# Substitutions in a minibinder against Gordonia YbaB

The target is the DNA-binding protein YbaB from Gordonia.

Target sequence: MSVMDEIARNAERQLEMLEDVQTRLGALTVRETGDDGRVIVHVDVSGALTGLELLPGACKGNPIALAEAIVRTAVRAATQVFTERAEIMAAFVEDFAELTGESMEPNGPTVRPTYREHFSSKGES

Starting binder sequence: SSLEELFEFPRDYFRKMQERLARHFDALARERAEARGEDDPDDQIEALERIWDRLREINRLQEEMLEFLKEFQEEIRRARDRRR

Modelled complex:
Amino acid sequence: MSVMDEIARNAERQLEMLEDVQTRLGALTVRETGDDGRVIVHVDVSGALTGLELLPGACKGNPIALAEAIVRTAVRAATQVFTERAEIMAAFVEDFAELTGESMEPNGPTVRPTYREHFSSKGES
Amino acid sequence: SSLEELFEFPRDYFRKMQERLARHFDALARERAEARGEDDPDDQIEALERIWDRLREINRLQEEMLEFLKEFQEEIRRARDRRR
């Protein structure tokens, strides 16, 4: 097996991981509720409102209270979807960085480099 | 090899961007807590506007990170396709 064959296989694995994470992120949606479940908001991965359901008696028919409930429910939904997006991205970054590090040992013995060999920046925090 | 250098993941870039993102989420949490304490309707509106401005900033930062990944993905694709 040549070094070029290993590089090509690593590129295919990297592309698979990138495609998978983008599919997971694109599928993110959040459903939030307010006013004891009588206000229901759906948002997509960008925080855009994709659905709004109002059940009978929402906010006791008060239009000002209803507007507030919708906005506050939408805030919670957007906060949640961005939090989930950040968590998925952080996990992906860690997994992808490990794959790239493994590709830097294509033909060597099974000796893993330590973080000290990569000039660890332990003092940066 | 040069192909390995092209595919090297910029770990420090993403770590710094994730730290910036975490600070935005911390600020969002504070701004949401402040909004819950507002009694005056005009102040409540202003607090909600600050929250939505913060949410837009979080989205913009995450979109920047995702655009970088898409560009990185395209570099890997181009290198793969040149090898066929």
């Amino acid at each position: 097996m040549s070094v070029m064959d290993e590089i090509a296989r690593n590129a295919e694995r990297q592309l698979e991981m990138l495609e998978d994470v983008q599919t997971r992120l694109g599928a993110l949606t959040v459903r939030e509720t307010g006013d004891d479940g009588r206000v229901i908001v759906h948002v997509d991965v960008s925080g855009a409102l994709t659905g709004l359901e109002l059940l009978p008696g929402a906010c006791k028919g008060n239009p000002i209270a209803l507007a507030e409930a919708i906005v506050r429910t939408a805030v919670r939904a957007a906060t949640q979807v961005f939090t989930e997006r950040a968590e998925i991205m952080a996990a992906f970054v860690e997994d992808f960085a490990e794959l790239t590090g493994e590709s830097m040992e294509p033909n060597g013995p099974t000796v893993r480099p330590t973080y000290r060999e990569h000039f660890s920046s332990k003092g940066e925090s | 090899s040069s192909l390995e250098e092209l595919f090297e993941f910029p770990r420090d870039y993403f770590r710094k961007m994730q730290e910036r993102l975490a600070r935005h989420f911390d600020a969002l949490a504070r701004e949401r807590a402040e909004a819950r304490g507002e009694d005056d309707p005009d102040d409540q509106i202003e607090a909600l506007e600050r929250i939505w401005d913060r949410l837009r900033e979080i989205n913009r930062l995450q979109e920047e990170m995702l655009e970088f990944l898409k560009e990185f993905q395209e570099e890997i694709r181009r290198a793969r396709d040149r090898r066929r």

Every structure and binding outcome here comes from computation, and none has been measured.

## Variant 1

If the binder changed phenylalanine 9 to serine, arginine 32 to lysine and alanine 35 to glycine, would predicted binding suffer?

Prediction: Yes, severely, and no reliable pose emerges. In the starting design, loop residue Phe9 rests on target Val93 and Phe96, while in helix 2 Arg32 meets target Val75 and Ala35 grazes Arg72. Losing an aromatic ring or loosening the helix with glycine could matter, but the effects cannot be separated.

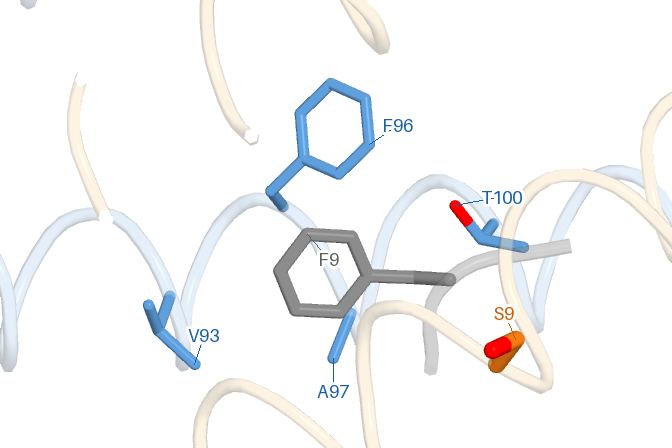
Phenylalanine 9 to serine, overlaid on the earlier pose near target Val93 and Phe96, with the old side chain gray, the new one orange and target residues blue. Here and below, any dashes link polar atoms that lie close in one sampled model; the description keeps to bonds found in a majority of the models.

## Variant 2

Does changing lysine 70 to asparagine make the modelled binder less effective?

Prediction: No, it is about equally effective. This helix 3 residue goes from brushing target Gln22 to hydrogen bonding with it. An exposed hydrogen bond competes with water, which may explain the lack of gain.

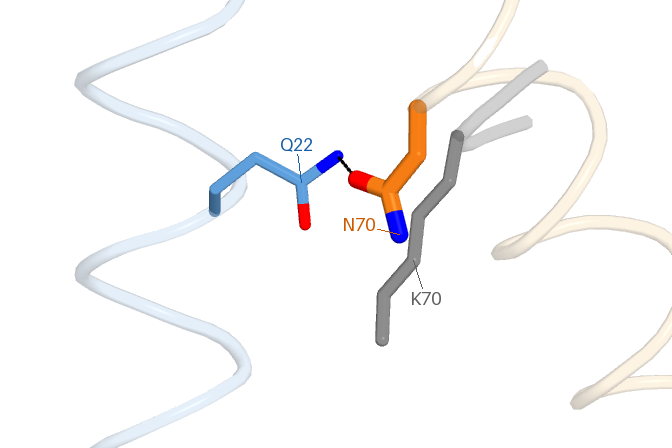
Lysine 70 to asparagine, with target Gln22.

## Variant 3

In which direction does glutamate 4 to aspartate push predicted binding?

Prediction: It stays roughly put. Glu4, in helix 1, lies against target Ile7. The shorter aspartate keeps the charge but has no lasting contact, suggesting that this one contributes little.

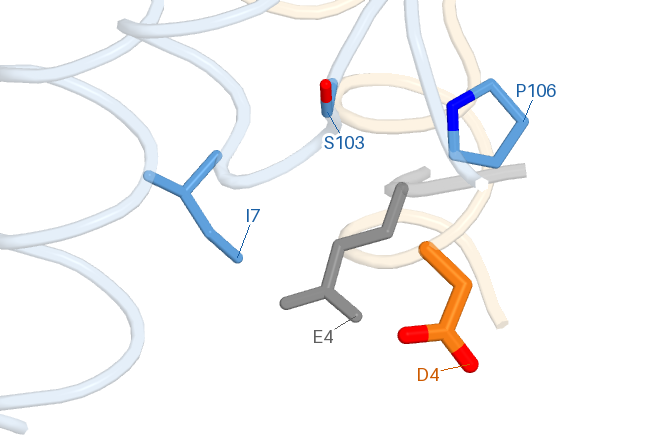
Glutamate 4 to aspartate, with target Ile7, Ser103 and Pro106.

## Variant 4

True or false: phenylalanine 72 to leucine would boost predicted affinity.

Prediction: True, affinity goes up. Both side chains reach from helix 3 to target Phe96. Binder Phe7 moves from target Ala11 to Phe96, while binder Phe9 and Gln18 lose target Val93 and Ala90, respectively. Leucine may fit more easily while staying hydrophobic, though the contacts do not settle the reason. This becomes the best design so far, and Leu72 is carried forward.

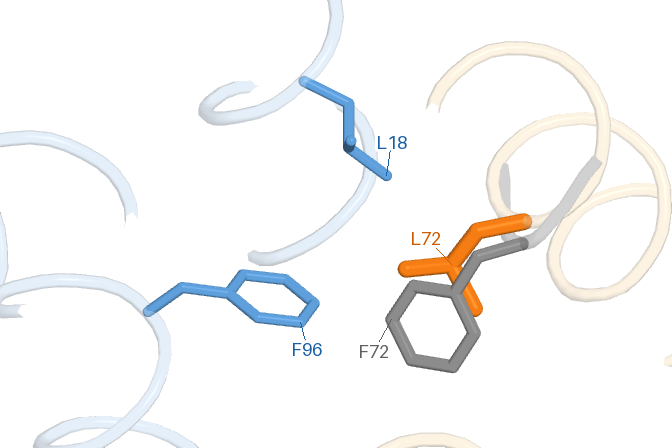
Phenylalanine 72 to leucine, with target Leu18 and Phe96.

## Variant 5

Would predicted binding suffer from arginine 11 to lysine, leucine 69 to valine and arginine 83 to methionine?

Prediction: No, it holds about steady. Position 11, in helix 2, trades a glancing contact with target Met104 for one with Thr100. In helix 3, Val69 keeps target Leu18 and Met89 but exchanges Phe92 for Gln22, and Met83 extends beyond target Met4 to Ile7 and Ala8. Gains and losses may cancel, and none of the substitutions is kept.

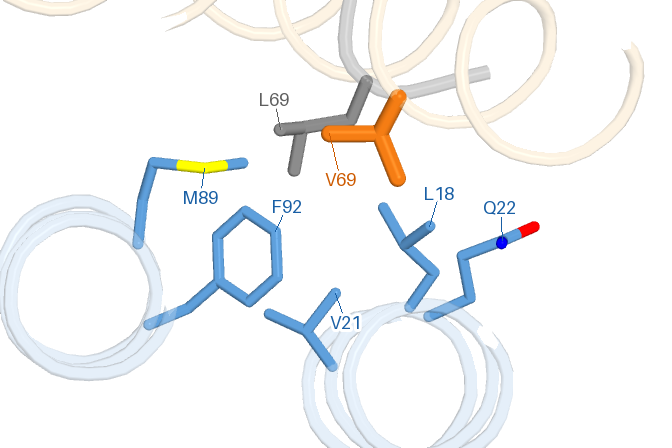
Leucine 69 to valine, with target Leu18, Gln22, Met89 and Phe92.

## Variant 6

Do arginine 32 to serine, leucine 55 to phenylalanine and leucine 72 to valine make the modelled binder less effective?

Prediction: Yes, less effective. Ser32 gives up light contacts with target Val75, Arg76 and Thr79. Val72 loses target Phe96 and only skims Leu18. In helix 3, Phe55 adds target Val75 and Thr79 to Ala78 and Phe82. Crowding at 55 and insufficient reach at 72 are both plausible, but neither is isolated.

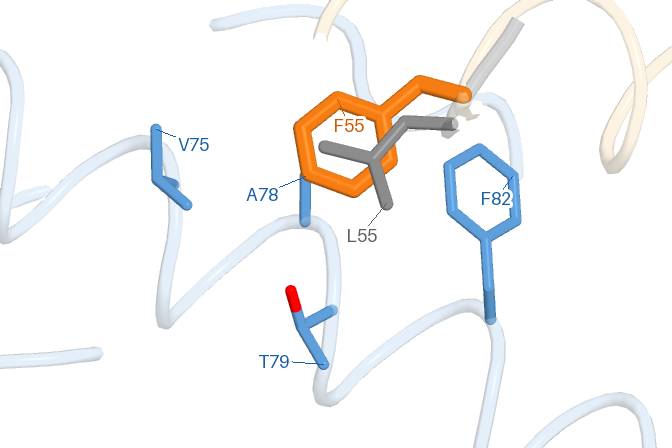
Leucine 55 to phenylalanine, with target Val75, Ala78, Thr79 and Phe82.

## Variant 7

Which way does arginine 11 to asparagine move predicted binding?

Prediction: It hardly moves. Where arginine grazes target Met104, asparagine sits against Ala97 and Glu102 and hydrogen bonds to Thr100 and Glu102. Elsewhere, binder Arg32 gains a salt bridge to target Glu124, and binder Phe7 leaves target Phe96. The new polar contacts bring no net benefit, and Arg11 stays.

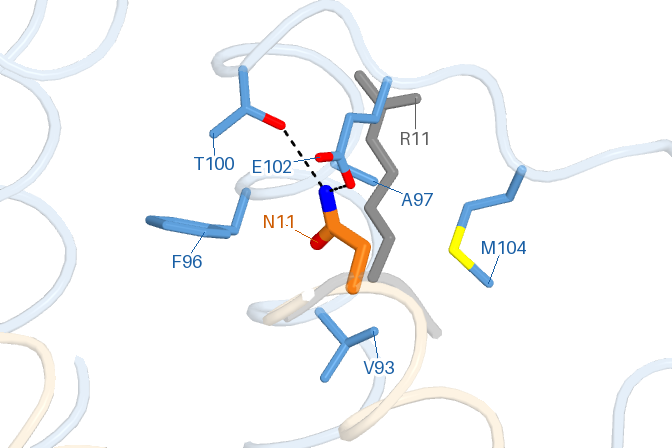
Arginine 11 to asparagine near target Ala97, Thr100 and Glu102, with the old binder overlaid on the new pose.

## Variant 8

True or false: arginine 11 to lysine, on its own, would raise predicted affinity.

Prediction: False; affinity stays about level. Lysine keeps the positive charge and hydrogen bonds to the backbone of target Ser103, replacing the faint Met104 contact. This position seems to accept varied polar side chains.

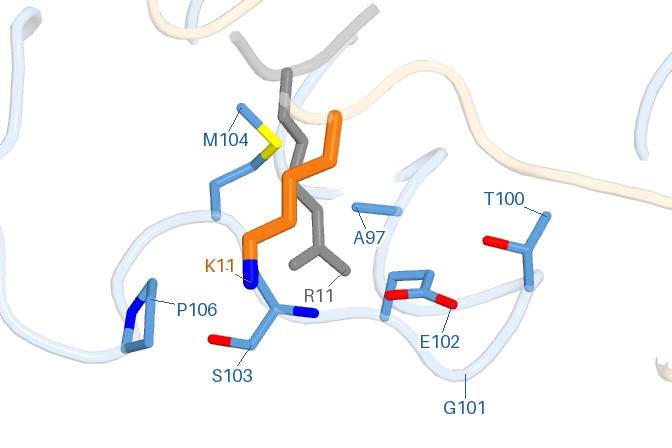
Arginine 11 to lysine, with target Glu102, Ser103 and Met104.

## Variant 9

If phenylalanine 25 were changed to histidine, would predicted binding suffer?

Prediction: Yes, greatly. From helix 2, Phe25 covers target Phe82, Thr83 and Ala86. Histidine retains only Phe82, and the pose shifts. Its smaller, more polar ring is probably a poor match for this largely nonpolar patch.

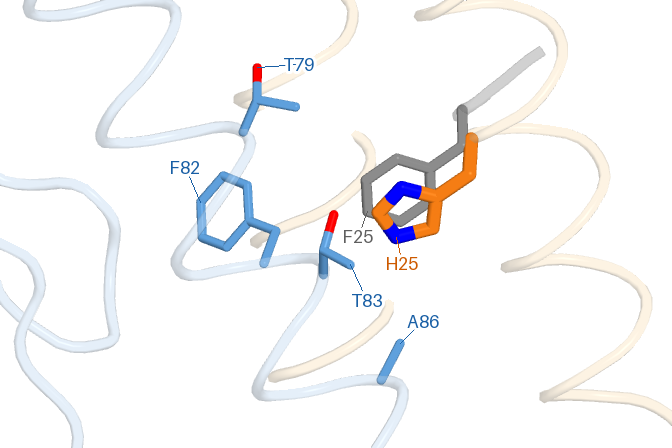
Phenylalanine 25 to histidine, with target Phe82, Thr83 and Ala86.

## Variant 10

Does arginine 83 to tryptophan leave the modelled binder less effective?

Prediction: No, it does about as well. At the end of helix 3, tryptophan keeps target Met4 and adds Ile7, but the pose moves and binder Phe7 loses target Phe96. Extra hydrophobic bulk at this edge appears to earn little.

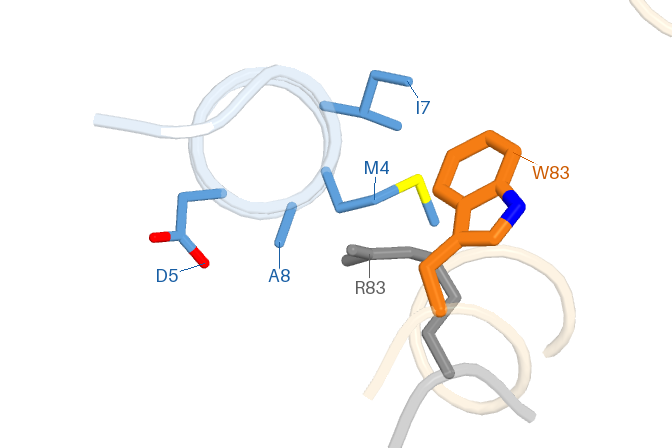
Arginine 83 to tryptophan, with target Met4 and Ile7.

## Variant 11

In which direction does isoleucine 51 to tyrosine push predicted binding?

Prediction: Downward. This helix 3 position keeps target Val75 and gains a hydrogen bond to Thr79. However, binder Leu28 loses that same Thr79, amid other contact changes. The larger ring may displace nonpolar packing that is worth more than the new bond.

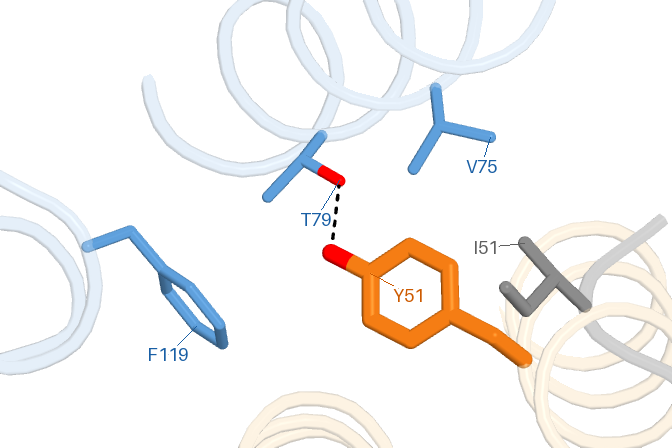
Isoleucine 51 to tyrosine, with target Val75 and Thr79.

## Variant 12

True or false: glutamate 63 to aspartate would boost predicted affinity.

Prediction: False; affinity is essentially unchanged. Although the pose shifts, the shorter acid still forms the salt bridge from helix 3 to target Arg85. Either length appears to serve.

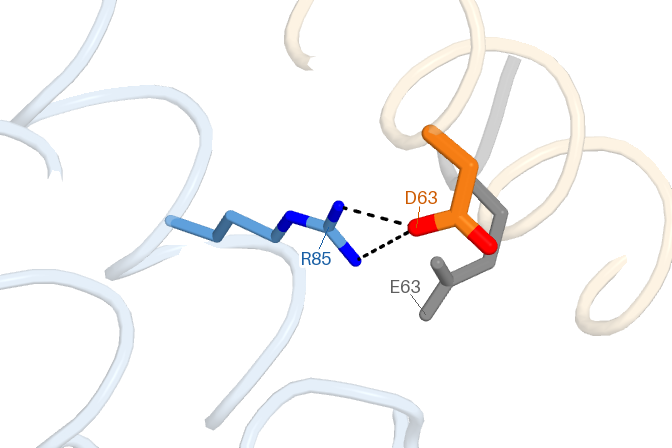
Glutamate 63 to aspartate, with target Arg85.

## Variant 13

Would predicted binding suffer from glutamate 63 to glutamine?

Prediction: Yes, it would. Glutamine is similar in size but neutral, so the salt bridge gives way to faint contacts with target Ser46 and Arg85. The pose also shifts, but it does so with aspartate too, which points to the lost charge as the likely cause.

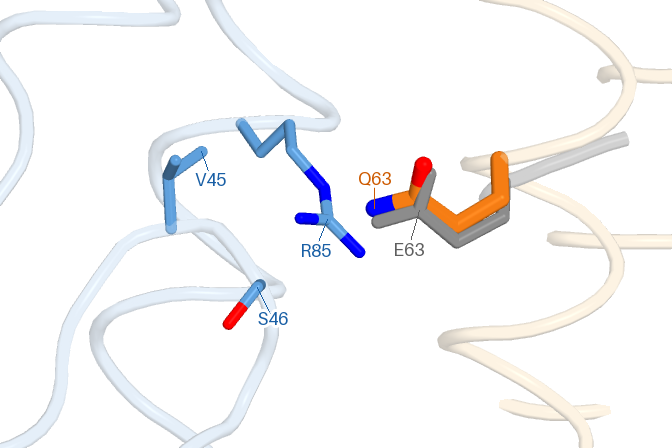
Glutamate 63 to glutamine, with target Ser46 and Arg85.

## Variant 14

Does glutamine 73 to isoleucine make the modelled binder less effective?

Prediction: Yes, far less effective. Gln73, in helix 3, lies on target Leu18 and hydrogen bonds to Gln22. Isoleucine touches target Leu15 and Leu18 but cannot make that bond. Nearby, binder Leu69 and Ile76 lose target Met89 and Leu15, respectively. Both the missing amide and disturbed packing probably contribute.

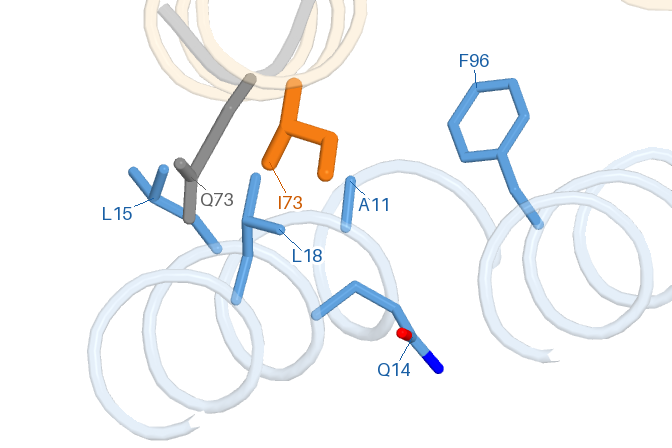
Glutamine 73 to isoleucine near target Leu15 and Leu18, with the old binder overlaid on the new pose.

## Variant 15

Which way do phenylalanine 7 to leucine, glutamate 8 to glycine and tryptophan 52 to methionine move predicted binding?

Prediction: It stays about where it was. In helix 1, position 7 switches from target Phe96 to Thr100, and position 8, previously without a stable partner, brushes Glu102. In helix 3, tryptophan's packing on target Ala74, Val75 and Ala78 dwindles to methionine's light touch on Val71 and Val75. Neither aromatic ring seems essential in this combination, which is not kept.

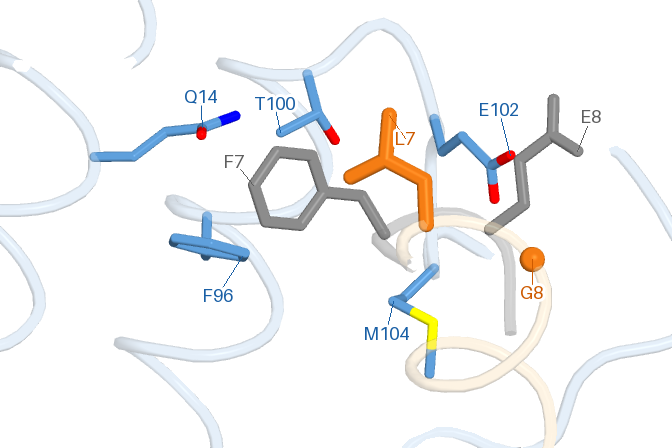
Phenylalanine 7 to leucine and glutamate 8 to glycine, with target Phe96, Thr100 and Glu102.

## Variant 16

True or false: isoleucine 76 to valine would increase predicted affinity.

Prediction: False; affinity goes down. Ile76, in helix 3, rests on target Leu15, and valine touches Ala11 and Gln14 as well. Binder Phe7 and Leu66 lose target Phe96 and Met89, respectively, but that also happens in harmless variants. The contacts leave the decline unexplained, though the smaller side chain may fill the space less well.

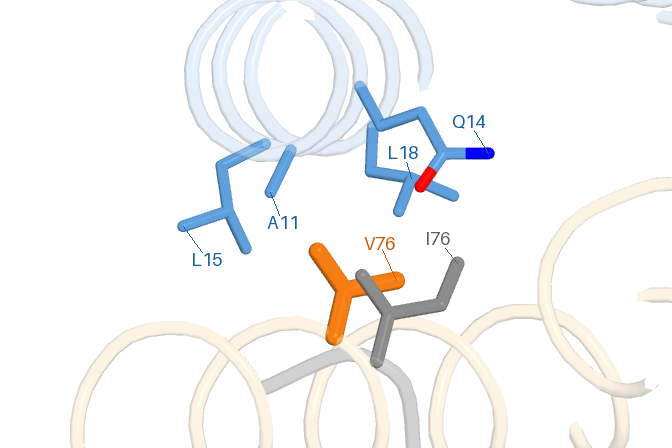
Isoleucine 76 to valine, with target Ala11, Gln14 and Leu15.

## Variant 17

If leucine 55 were changed to tryptophan, would predicted binding suffer?

Prediction: Yes, drastically, with no dependable pose. Leu55 nestles against target Ala78 and Phe82, where tryptophan is probably too large. That reading also fits the decline of the earlier variant containing Phe55.

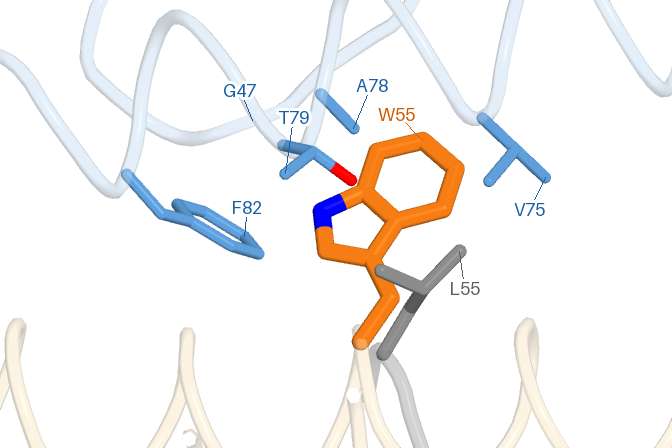
Leucine 55 to tryptophan, with target Ala78 and Phe82.

## Variant 18

Do arginine 11 to asparagine, glutamine 18 to methionine and asparagine 59 to leucine make the modelled binder less effective?

Prediction: No, more effective. Asn11 again hydrogen bonds to target Thr100 and Glu102. In helix 2, Gln18 only skims target Ala90 and Val93, whereas the flexible, nonpolar methionine settles among those residues and Met89, Tyr115 and Phe119. In helix 3, Leu59 gives up asparagine's hydrogen bond to target Arg85, keeps Phe82 and adds Ser46.

Since Asn11 alone makes little difference, the added hydrophobic packing is a plausible explanation, but no single substitution can take the credit. All three join Leu72 in the best design so far.

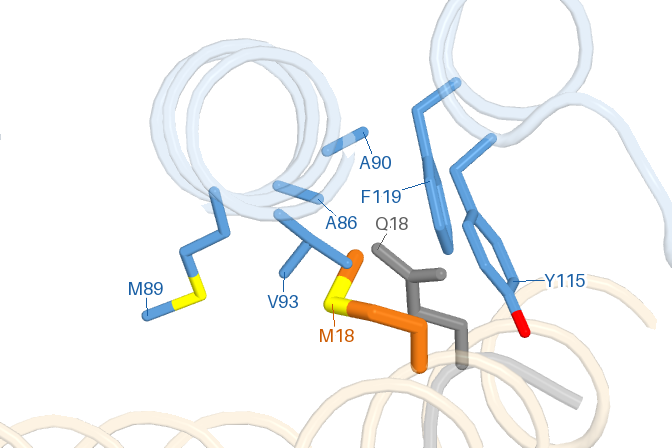
Glutamine 18 to methionine, with target Met89, Ala90, Val93, Tyr115 and Phe119.

## Variant 19

In which direction do arginine 15 to lysine, arginine 36 to asparagine and glutamate 63 to leucine push predicted binding?

Prediction: Sharply downward, leaving no trustworthy pose. Beforehand, Arg15 in helix 2 makes a backbone hydrogen bond with target Tyr115, Arg36 in the same helix has no regular partner, and Glu63 pairs with target Arg85. Losing that salt bridge is a reasonable suspect, given the Gln63 result, but the other substitutions may contribute.

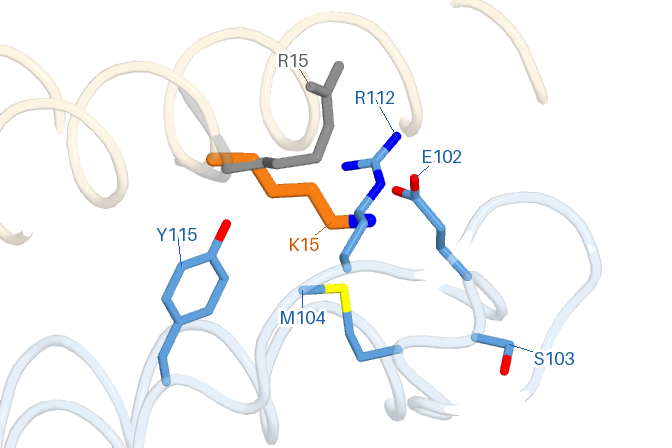
Arginine 15 to lysine, overlaid on the earlier pose near target Glu102, Arg112 and Tyr115.

## What this target wants from a binder

The best design overall is variant 18, which carries Asn11, Met18, Leu59 and Leu72. It is predicted to bind better than the start, with a confidently modelled interface.

Final binder sequence: SSLEELFEFPNDYFRKMMERLARHFDALARERAEARGEDDPDDQIEALERIWDRLREILRLQEEMLEFLKELQEEIRRARDRRR

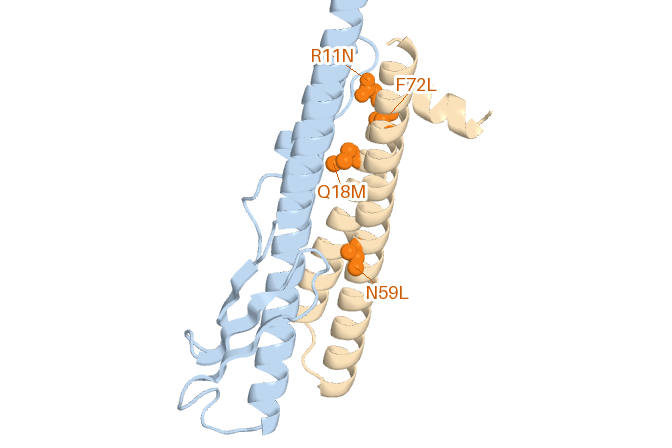
The final complex, with the target pale blue, the binder pale orange and side chains that differ from the start as orange spheres.

The predictions favor well-fitted hydrophobic side chains on binder helices 2 and 3. Phe25 and Leu55 pack around target Phe82, Ile51 meets target Val75, and Ile76 meets target Leu15. Leucine is preferred to phenylalanine at binder position 72, facing target Phe96. Met18, in the pocket around target Val93 and Phe119, and Leu59, beside target Phe82, are favored as part of a combination.

The predictions also favor an acid at binder position 63, opposite target Arg85, and glutamine at 73, opposite target Gln22. Binder positions 4, 11, 70 and 83 tolerate the alternatives tried.

The changes to avoid, by these predictions, are bulky rings at binder positions 51 and 55, histidine at 25, a neutral residue at 63, isoleucine at 73 and valine at 76. An added hydrogen bond or extra contact does not by itself improve predicted binding.